# Designing a minibinder against a Kyanoviridae phage protein

Target sequence: MKLFILNNVLSDYTCGMAVIAAESKEQCREFFIKEFTEYHADEYDNSAEFTVIEDVKHPAGVVAYEYGGG

Starting binder: SLRAARLAAARRIVGAVAREGRGADTYLVEAAMSEELKRLVEETRRKGANDEPLSEELIQRLAEALMDYLFVPLNQ

Folding the sequences together gives this model.
């Protein structure tokens, strides 16, 4: 299990972020789209900056997020 | 280092919790949280809602509790 930290996603005036526990980047994308819909898919595919942290014990799924704009 | 990356991730979540109290569109899953972690999250939300500054002690305690919640312990 890995923790994917996504910057430059969920943008609305300013950039947001998402934190997702997943086994792979592909599974991470599945969780992202399920939670945030296809509306934000371009951000995931083209704008996101990823940080990946190993050795996660949290169950797979979206852990946290914050939309931009505030 | 691995610890620094974990701490940075946890501190990012601390900020989101504080901003949730001020009405930001944020989320943190709470499944299987310890009672201490729940208390620290609620205190941080409350301070955000009341426009109170977070002490460095609160920030550090919540970040450490989040690391314990998210990650397999380091062997060192």
């Amino acid at each position: 299990m890995k923790l994917f930290i996504l910057n430059n996603v969920l943008s609305d005036y300013t950039c947001g972020m998402a934190v997702i526990a997943a086994e792979s980047k592909e599974q991470c994308r599945e969780f992202f789209i399920k939670e945030f819909t296809e509306y934000h898919a371009d951000e995931y595919d083209n704008s996101a900056e990823f940080t990946v942290i190993e050795d996660v014990k949290h169950p797979a799924g979206v852990v946290a997020y914050e939309y931009g704009g505030g | 280092s691995l610890r620094a990356a974990r701490l940075a991730a946890a501190r990012r979540i601390v900020g989101a919790v504080a901003r949730e109290g001020r009405g930001a569109d944020t989320y943190l899953v709470e499944a299987a949280m310890s009672e201490e972690l729940k208390r620290l999250v609620e205190e941080t939300r409350r301070k955000g809602a009341n426009d109170e500054p977070l002490s460095e002690e609160l920030i550090q305690r919540l970040a450490e509790a989040l690391m314990d919640y998210l990650f397999v312990p380091l062997n060192q």

The site on this phage protein includes strand residues L3, I5, N7, M17, I53 and V62 to E66, plus Y67 and the loop from E54 to P59. The 76-residue binder meets it with helix 1, a short strand with its flanking loops, and the end of helix 3.

All structures and binding effects here come from a prediction model, and none has been measured. Each mutant is compared with the current lead, initially the starting binder. Mutated positions always belong to the binder.

## A to D at position 9

A9, in helix 1, rests against target I5. What happens with an acid here?

Result: The mutant scores far below the current lead, and the model cannot place it reliably. A charge beside hydrophobic I5 would probably lose water without gaining a partner.

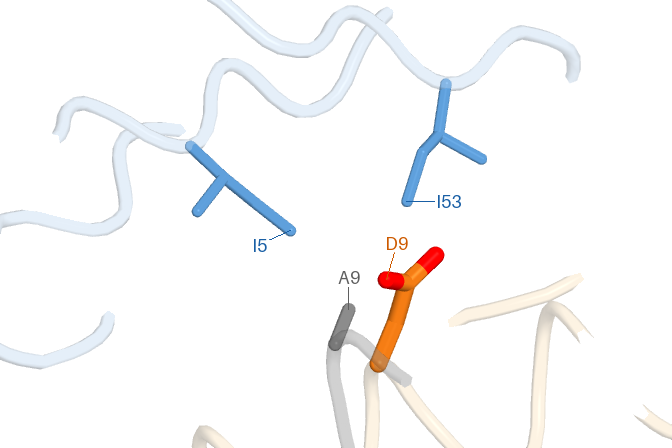
A to D at position 9 near target I5 and I53, with the old side chain gray, the new one orange and target residues blue. Dashes in these pictures mark polar contacts in a single prediction; the text goes by what most predictions agree on, which may be fewer bonds.

## R to M at position 19, V to I at position 29

R19, in helix 1, forms a salt bridge with target E66. Loop residue V29 touches target H58 and V63, with a backbone hydrogen bond to V63. How does this pair fare?

Result: Predicted affinity is about unchanged, and the current lead stays. M19 still touches E66, while I29 keeps the backbone bond and trades H58 for V62. Binder R12 gives up its hydrogen bond to target N7 and pairs with E66, perhaps compensating for the lost bridge.

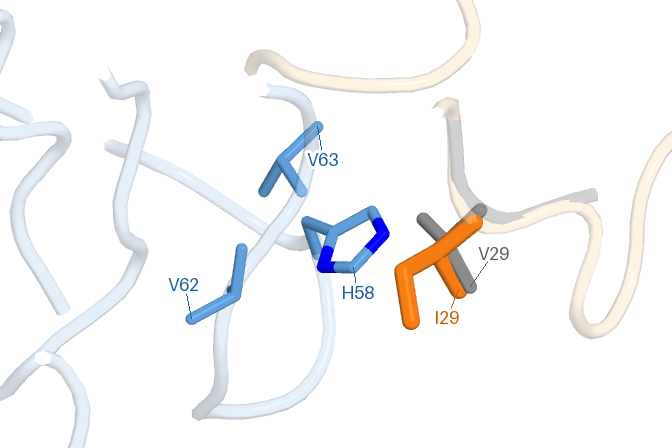
V to I at position 29, with target H58, V62 and V63.

## L to Y at position 70, F to D at position 71

L70, ending helix 3, lies against target H58 and makes backbone bonds to K57 and H58. F71, in the following loop, nestles among target L3, I53 and V56. What do these mutations do?

Result: The modelled interaction gets much weaker. Y70 touches target L3, H58 and V63, but D71 only grazes V56 and K57, and binder positions 68, 70 and 72 lose their backbone bonds. Putting a charge at a hydrophobic patch is the likely cause, though the pair does not isolate it.

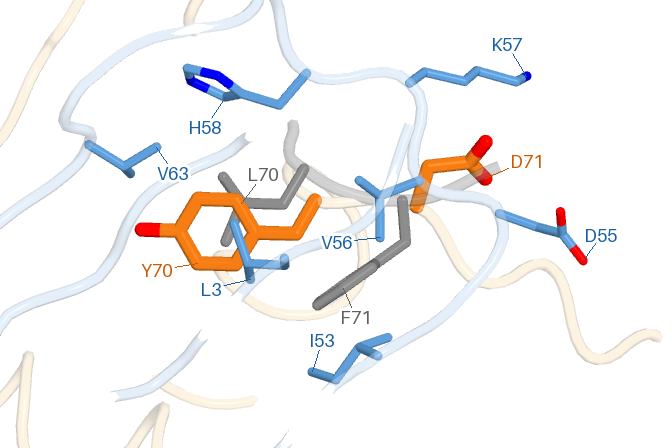
L to Y at position 70 and F to D at position 71, with target L3, I53, D55 to H58 and V63.

## A to I at position 16

A16, in helix 1, contacts target E66. How does a branched side chain compare?

Result: This mutant is predicted to bind far more weakly. The binder docks differently, with I16 against target L3, V56 and H58, suggesting that the original arrangement lacks room for it.

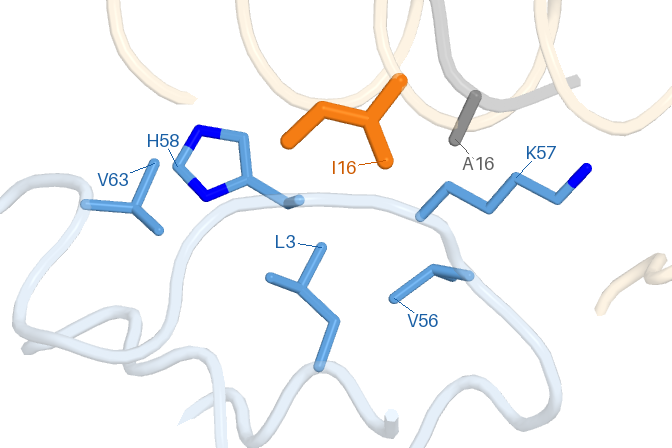
A to I at position 16 in superimposed designs, with target L3, V56, K57, H58 and V63.

## A to S at position 24, Y to T at position 69

Loop residue A24 just brushes target E66. Y69, in helix 3, leans on target H58 and hydrogen-bonds to it. What follows from changing both?

Result: Predicted affinity rises, and both mutations enter the current lead. S24 and T69 have only faint target contacts, but binder L70 gains target V63 and binder V72 gains K57. Removing the ring may let this segment settle closer, although neither mutation can be credited alone.

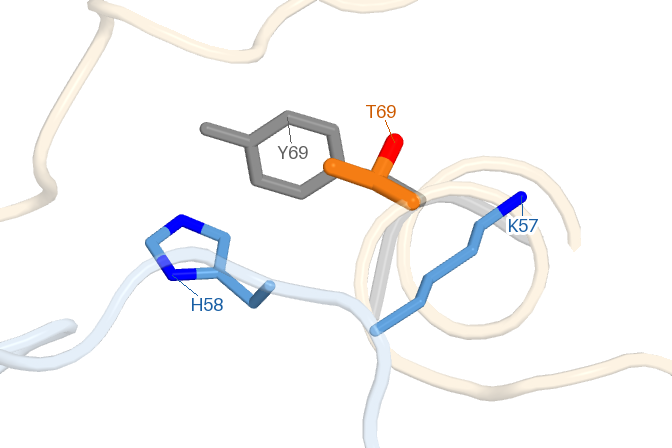
Y to T at position 69, with target K57 and H58.

## S to E at position 24, L to I at position 70

S24 skims target E66. L70 touches target H58 and V63 and makes its two backbone bonds. How do an acid and a leucine isomer perform?

Result: The pair scores below the current lead. E24 has no lasting contact, and I70 keeps the bonds but exchanges V63 for L3. Binder Y27 also loses V63. Repulsion from E66 or poorer packing could be responsible.

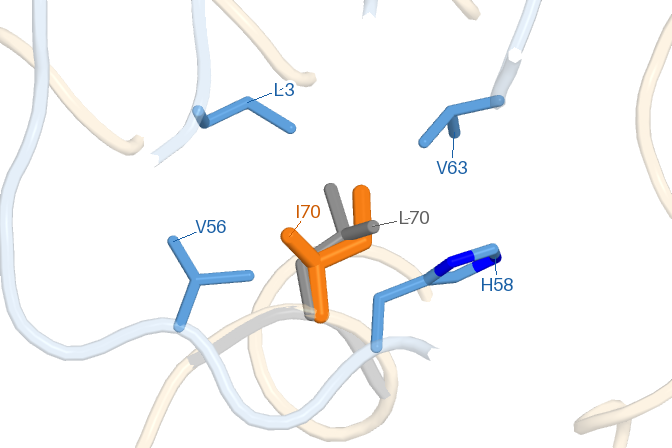
L to I at position 70, with target L3, V56, H58 and V63.

## A to E at positions 5 and 16

In helix 1, A5 sits against target I53 and A16 against E66. What is the effect of two glutamates?

Result: Predicted affinity falls sharply. E5 hardly reaches I53, while E16 touches target M17 and E66, bringing like charges together. Either mismatch could contribute.

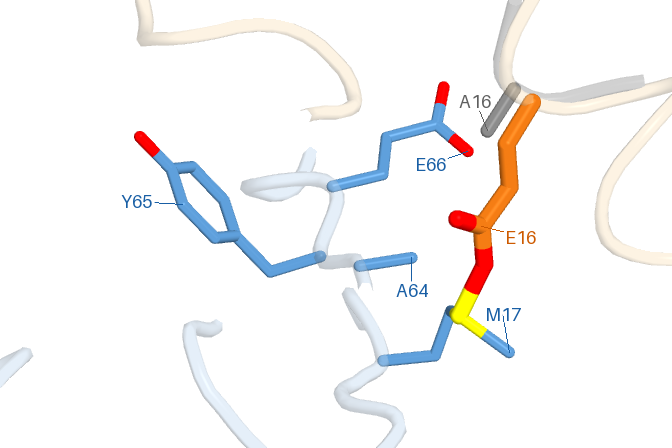
A to E at position 16, with target M17, A64, Y65 and E66.

## A to E at position 9, A to R at position 16

A9 contacts target I5, and A16 contacts E66. How does the binder respond to opposite charges here?

Result: It scores far below the current lead, with no dependable docking arrangement. Arginine could in principle pair with E66, but both side chains may be too large. Their effects cannot be separated.

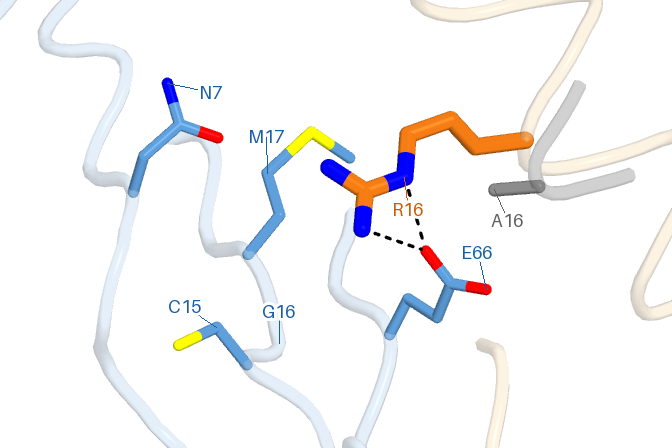
A to R at position 16, with target N7, C15, G16, M17 and E66.

## V to I at position 41

V41, in helix 2, has no consistent target contact. Does an extra carbon here matter?

Result: The modelled interaction gets weaker. I41 also stays clear of the target, yet binder A5 loses target I53, and binder Y27 and L70 lose V63. The contacts do not reveal how the effect travels.

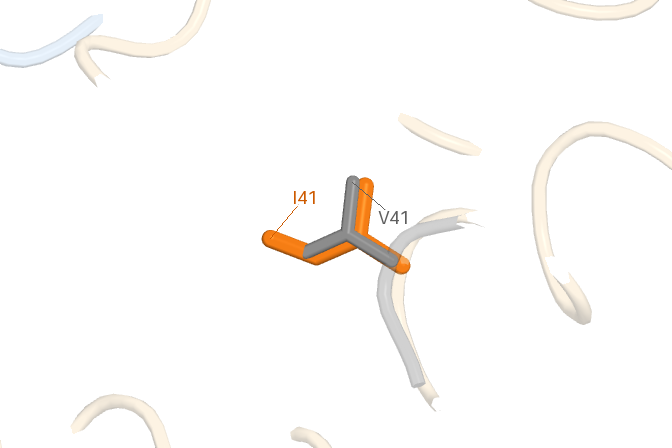
V to I at position 41, with no target residue close enough to draw.

## T to V at position 26

T26, in the binder's strand, lies against target E66. What comes of replacing its hydroxyl with a methyl?

Result: The mutant is predicted to bind more tightly and becomes the current lead. V26 keeps E66, binder L70 gains target L3, and binder A16 loosens from E66. Valine favors strands and may steady this one, while suiting the nonpolar stem of the glutamate.

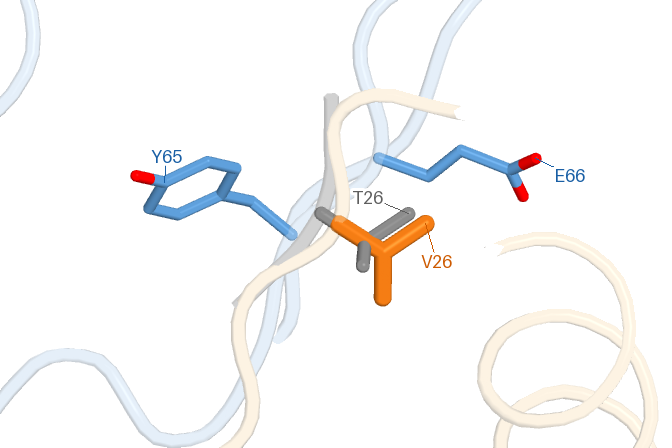
T to V at position 26, with target Y65 and E66.

## A to R at position 16, V to D at position 72

A16 now only grazes target M17 and E66. Loop residue V72 touches target D55 and bonds to its backbone. What do two new charges do?

Result: The mutant scores far below the current lead, and its placement is uncertain. R16 may crowd the interface and D72 may repel D55, but neither is tested alone.

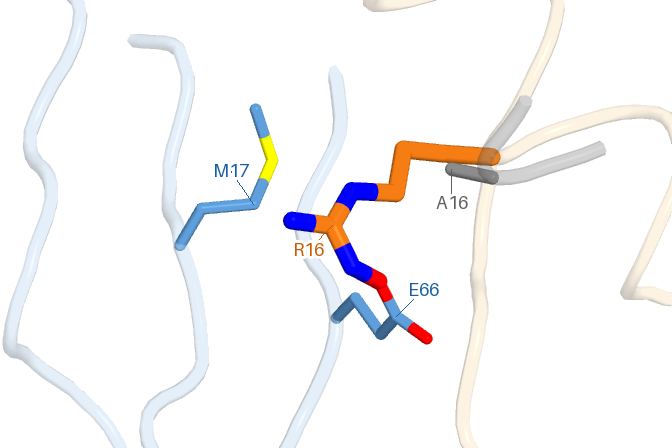
A to R at position 16, with target M17 and E66.

## A to Y at position 9

A9 now lightly touches target I5 and I53. How does an aromatic ring do here?

Result: Predicted affinity falls steeply, and no reliable complex emerges. Since uncharged tyrosine fares poorly as well as the acids, limited space is a plausible common explanation.

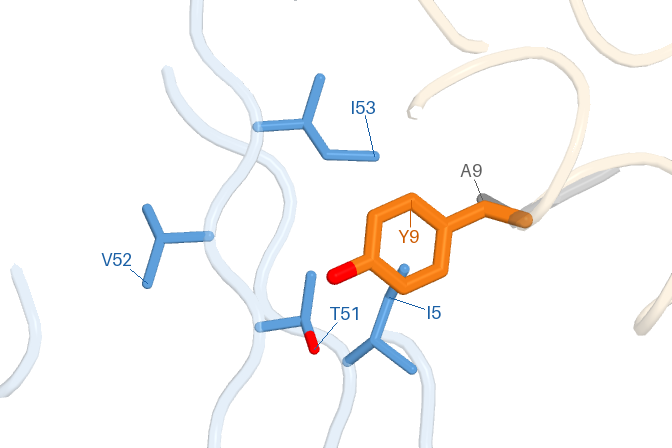
A to Y at position 9 in superimposed designs, with target I5, T51, V52 and I53.

## A to E at position 5, F to L at position 71

A5 contacts target I53, and F71 spans target L3, I53 and V56. What happens when both change?

Result: The modelled interaction becomes far weaker. E5 moves to target T51, L71 retains only L3, and binder D68 and L70 lose their bonds to target K57. Leucine may be too small for the patch, but E5 could share the blame.

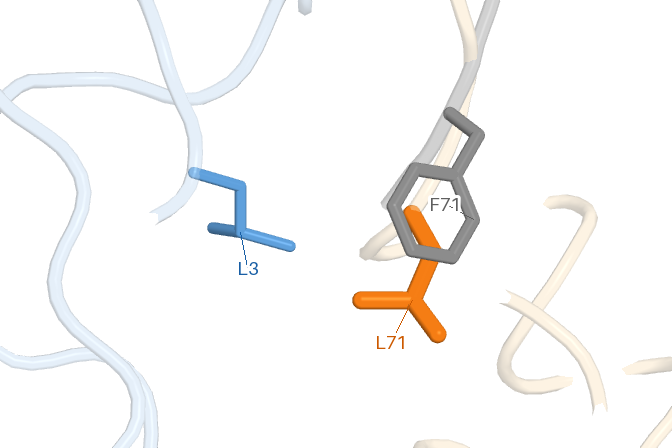
F to L at position 71 in superimposed designs, with target L3.

## D to E at position 25

Loop residue D25 touches target Y67 and bonds to its backbone. Does the acid's length matter?

Result: The mutant scores level with the current lead and is not kept. E25 preserves both interactions, as might be expected when the hydrogen bond uses only backbone atoms.

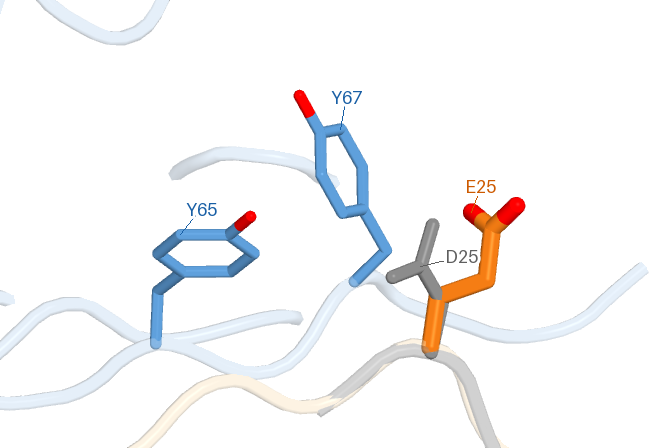
D to E at position 25, with target Y65 and Y67.

## S to K at position 24, L to Y at position 70

S24 brushes target E66. L70 touches target L3, H58 and V63, with backbone bonds to K57 and H58. How do these larger residues compare?

Result: Predicted affinity holds roughly steady, so the current lead remains. K24 forms a salt bridge with E66, while Y70 loses L3 and the H58 bond. These effects may cancel. Tolerance of Y70 here casts more suspicion on D71 in the earlier pair.

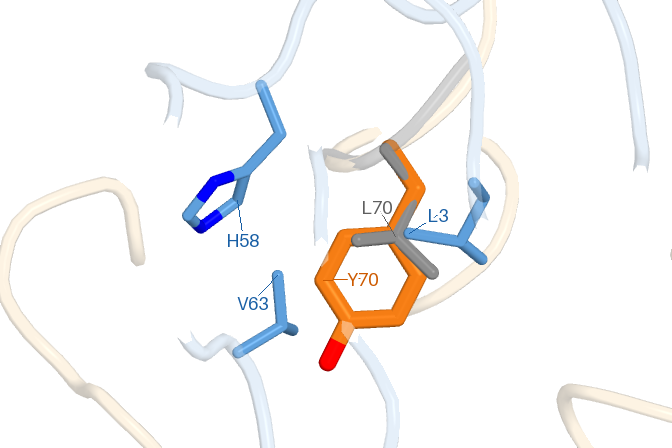
L to Y at position 70, with target L3, H58 and V63.

## V to W at position 72

V72 rests on target D55 and shares a backbone bond with it. What does tryptophan change?

Result: The mutant is predicted to bind much more weakly. W72 leaves D55 for target I53 and the binder shifts, with R12 losing target N7 and R19 losing its packing against E66. The ring seems too bulky for valine's place.

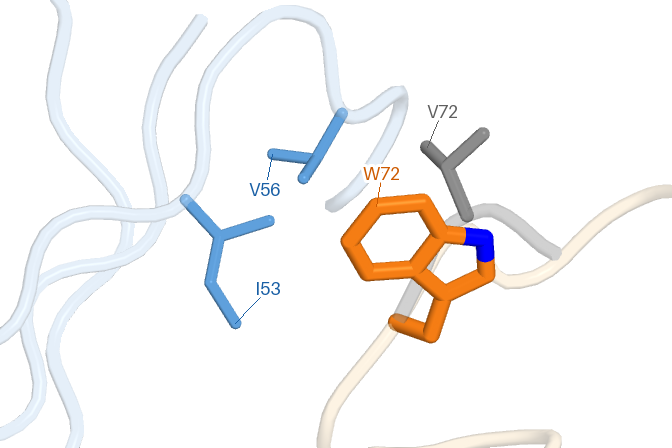
V to W at position 72 in superimposed designs, with target I53 and V56.

## L to M at position 28

L28, in the binder's strand, contacts target V63. How does an unbranched side chain perform?

Result: It scores below the current lead. M28 touches target A64 instead, suggesting that branched leucine fits V63 better than flexible methionine does.

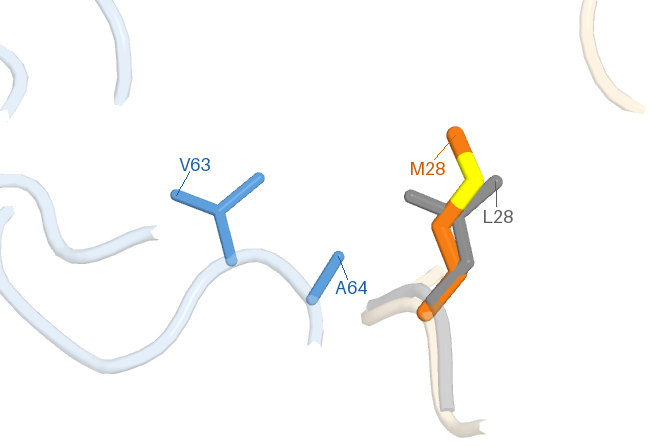
L to M at position 28, with target V63 and A64.

## R to F at position 19

R19 lies against target E66 and forms a salt bridge with it. What happens with a ring in its place?

Result: Predicted affinity falls. F19 finds no stable contact, binder D25 loses target Y67, and binder V26 loses E66. The earlier M19 mutant kept touching E66 while R12 supplied a bridge, so the cost may come from leaving this edge unsupported.

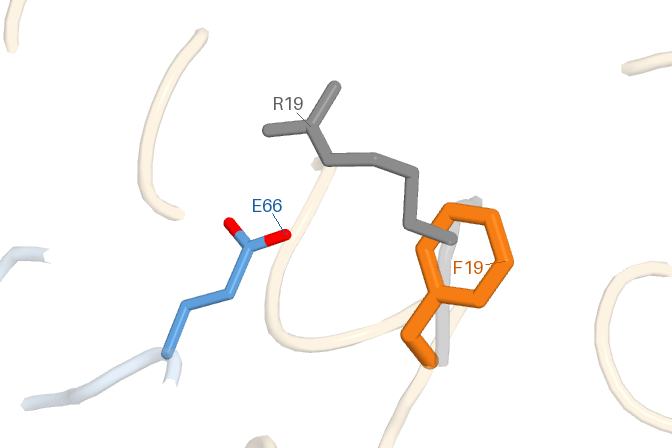
R to F at position 19, with target E66.

## The final design and the target's preferences

The best design carries A to S at position 24, T to V at position 26 and Y to T at position 69. It scores far above the starting binder, with a confidently modelled interface.

Final sequence: SLRAARLAAARRIVGAVAREGRGSDVYLVEAAMSEELKRLVEETRRKGANDEPLSEELIQRLAEALMDTLFVPLNQ

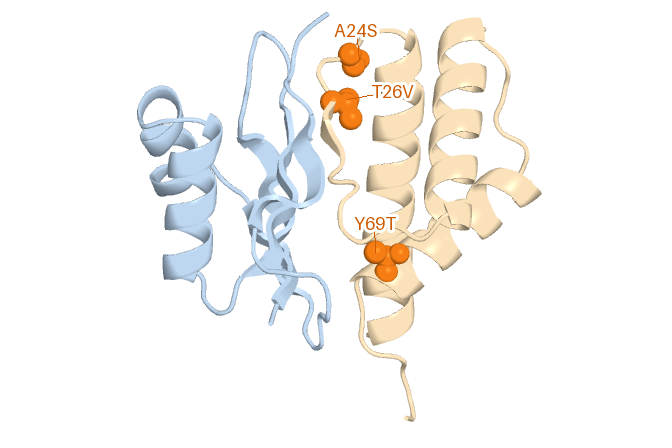
The final complex, with the target pale blue, the binder pale orange and side chains that differ from the start as orange spheres.

The predictions favor preserving two runs of backbone hydrogen bonds. Binder positions 25, 27 and 29 pair with target Y67, Y65 and V63, while positions 68, 70 and 72 hold target D55, K57 and H58.

Around these, the model favors hydrophobic side chains of the right shape: binder V26 beside target E66, L28 on V63, L70 across L3, H58 and V63, and V72 at D55. Binder F71 appears to anchor the patch of target L3, I53 and V56, though it is only changed in pairs. Binder R12 reaches target N7 and M17, and R19 supplies a positive partner for E66. S24 and T69 are favored together, and position 25 accepts either acid.

Helix 1 appears to need small residues at positions 9 and 16, and possibly 5. The predictions argue against bulk there or at position 72, and against acids facing the target's hydrophobic residues or its own acids. Even a conservative mutation away from the interface, as at position 41, can lower predicted affinity.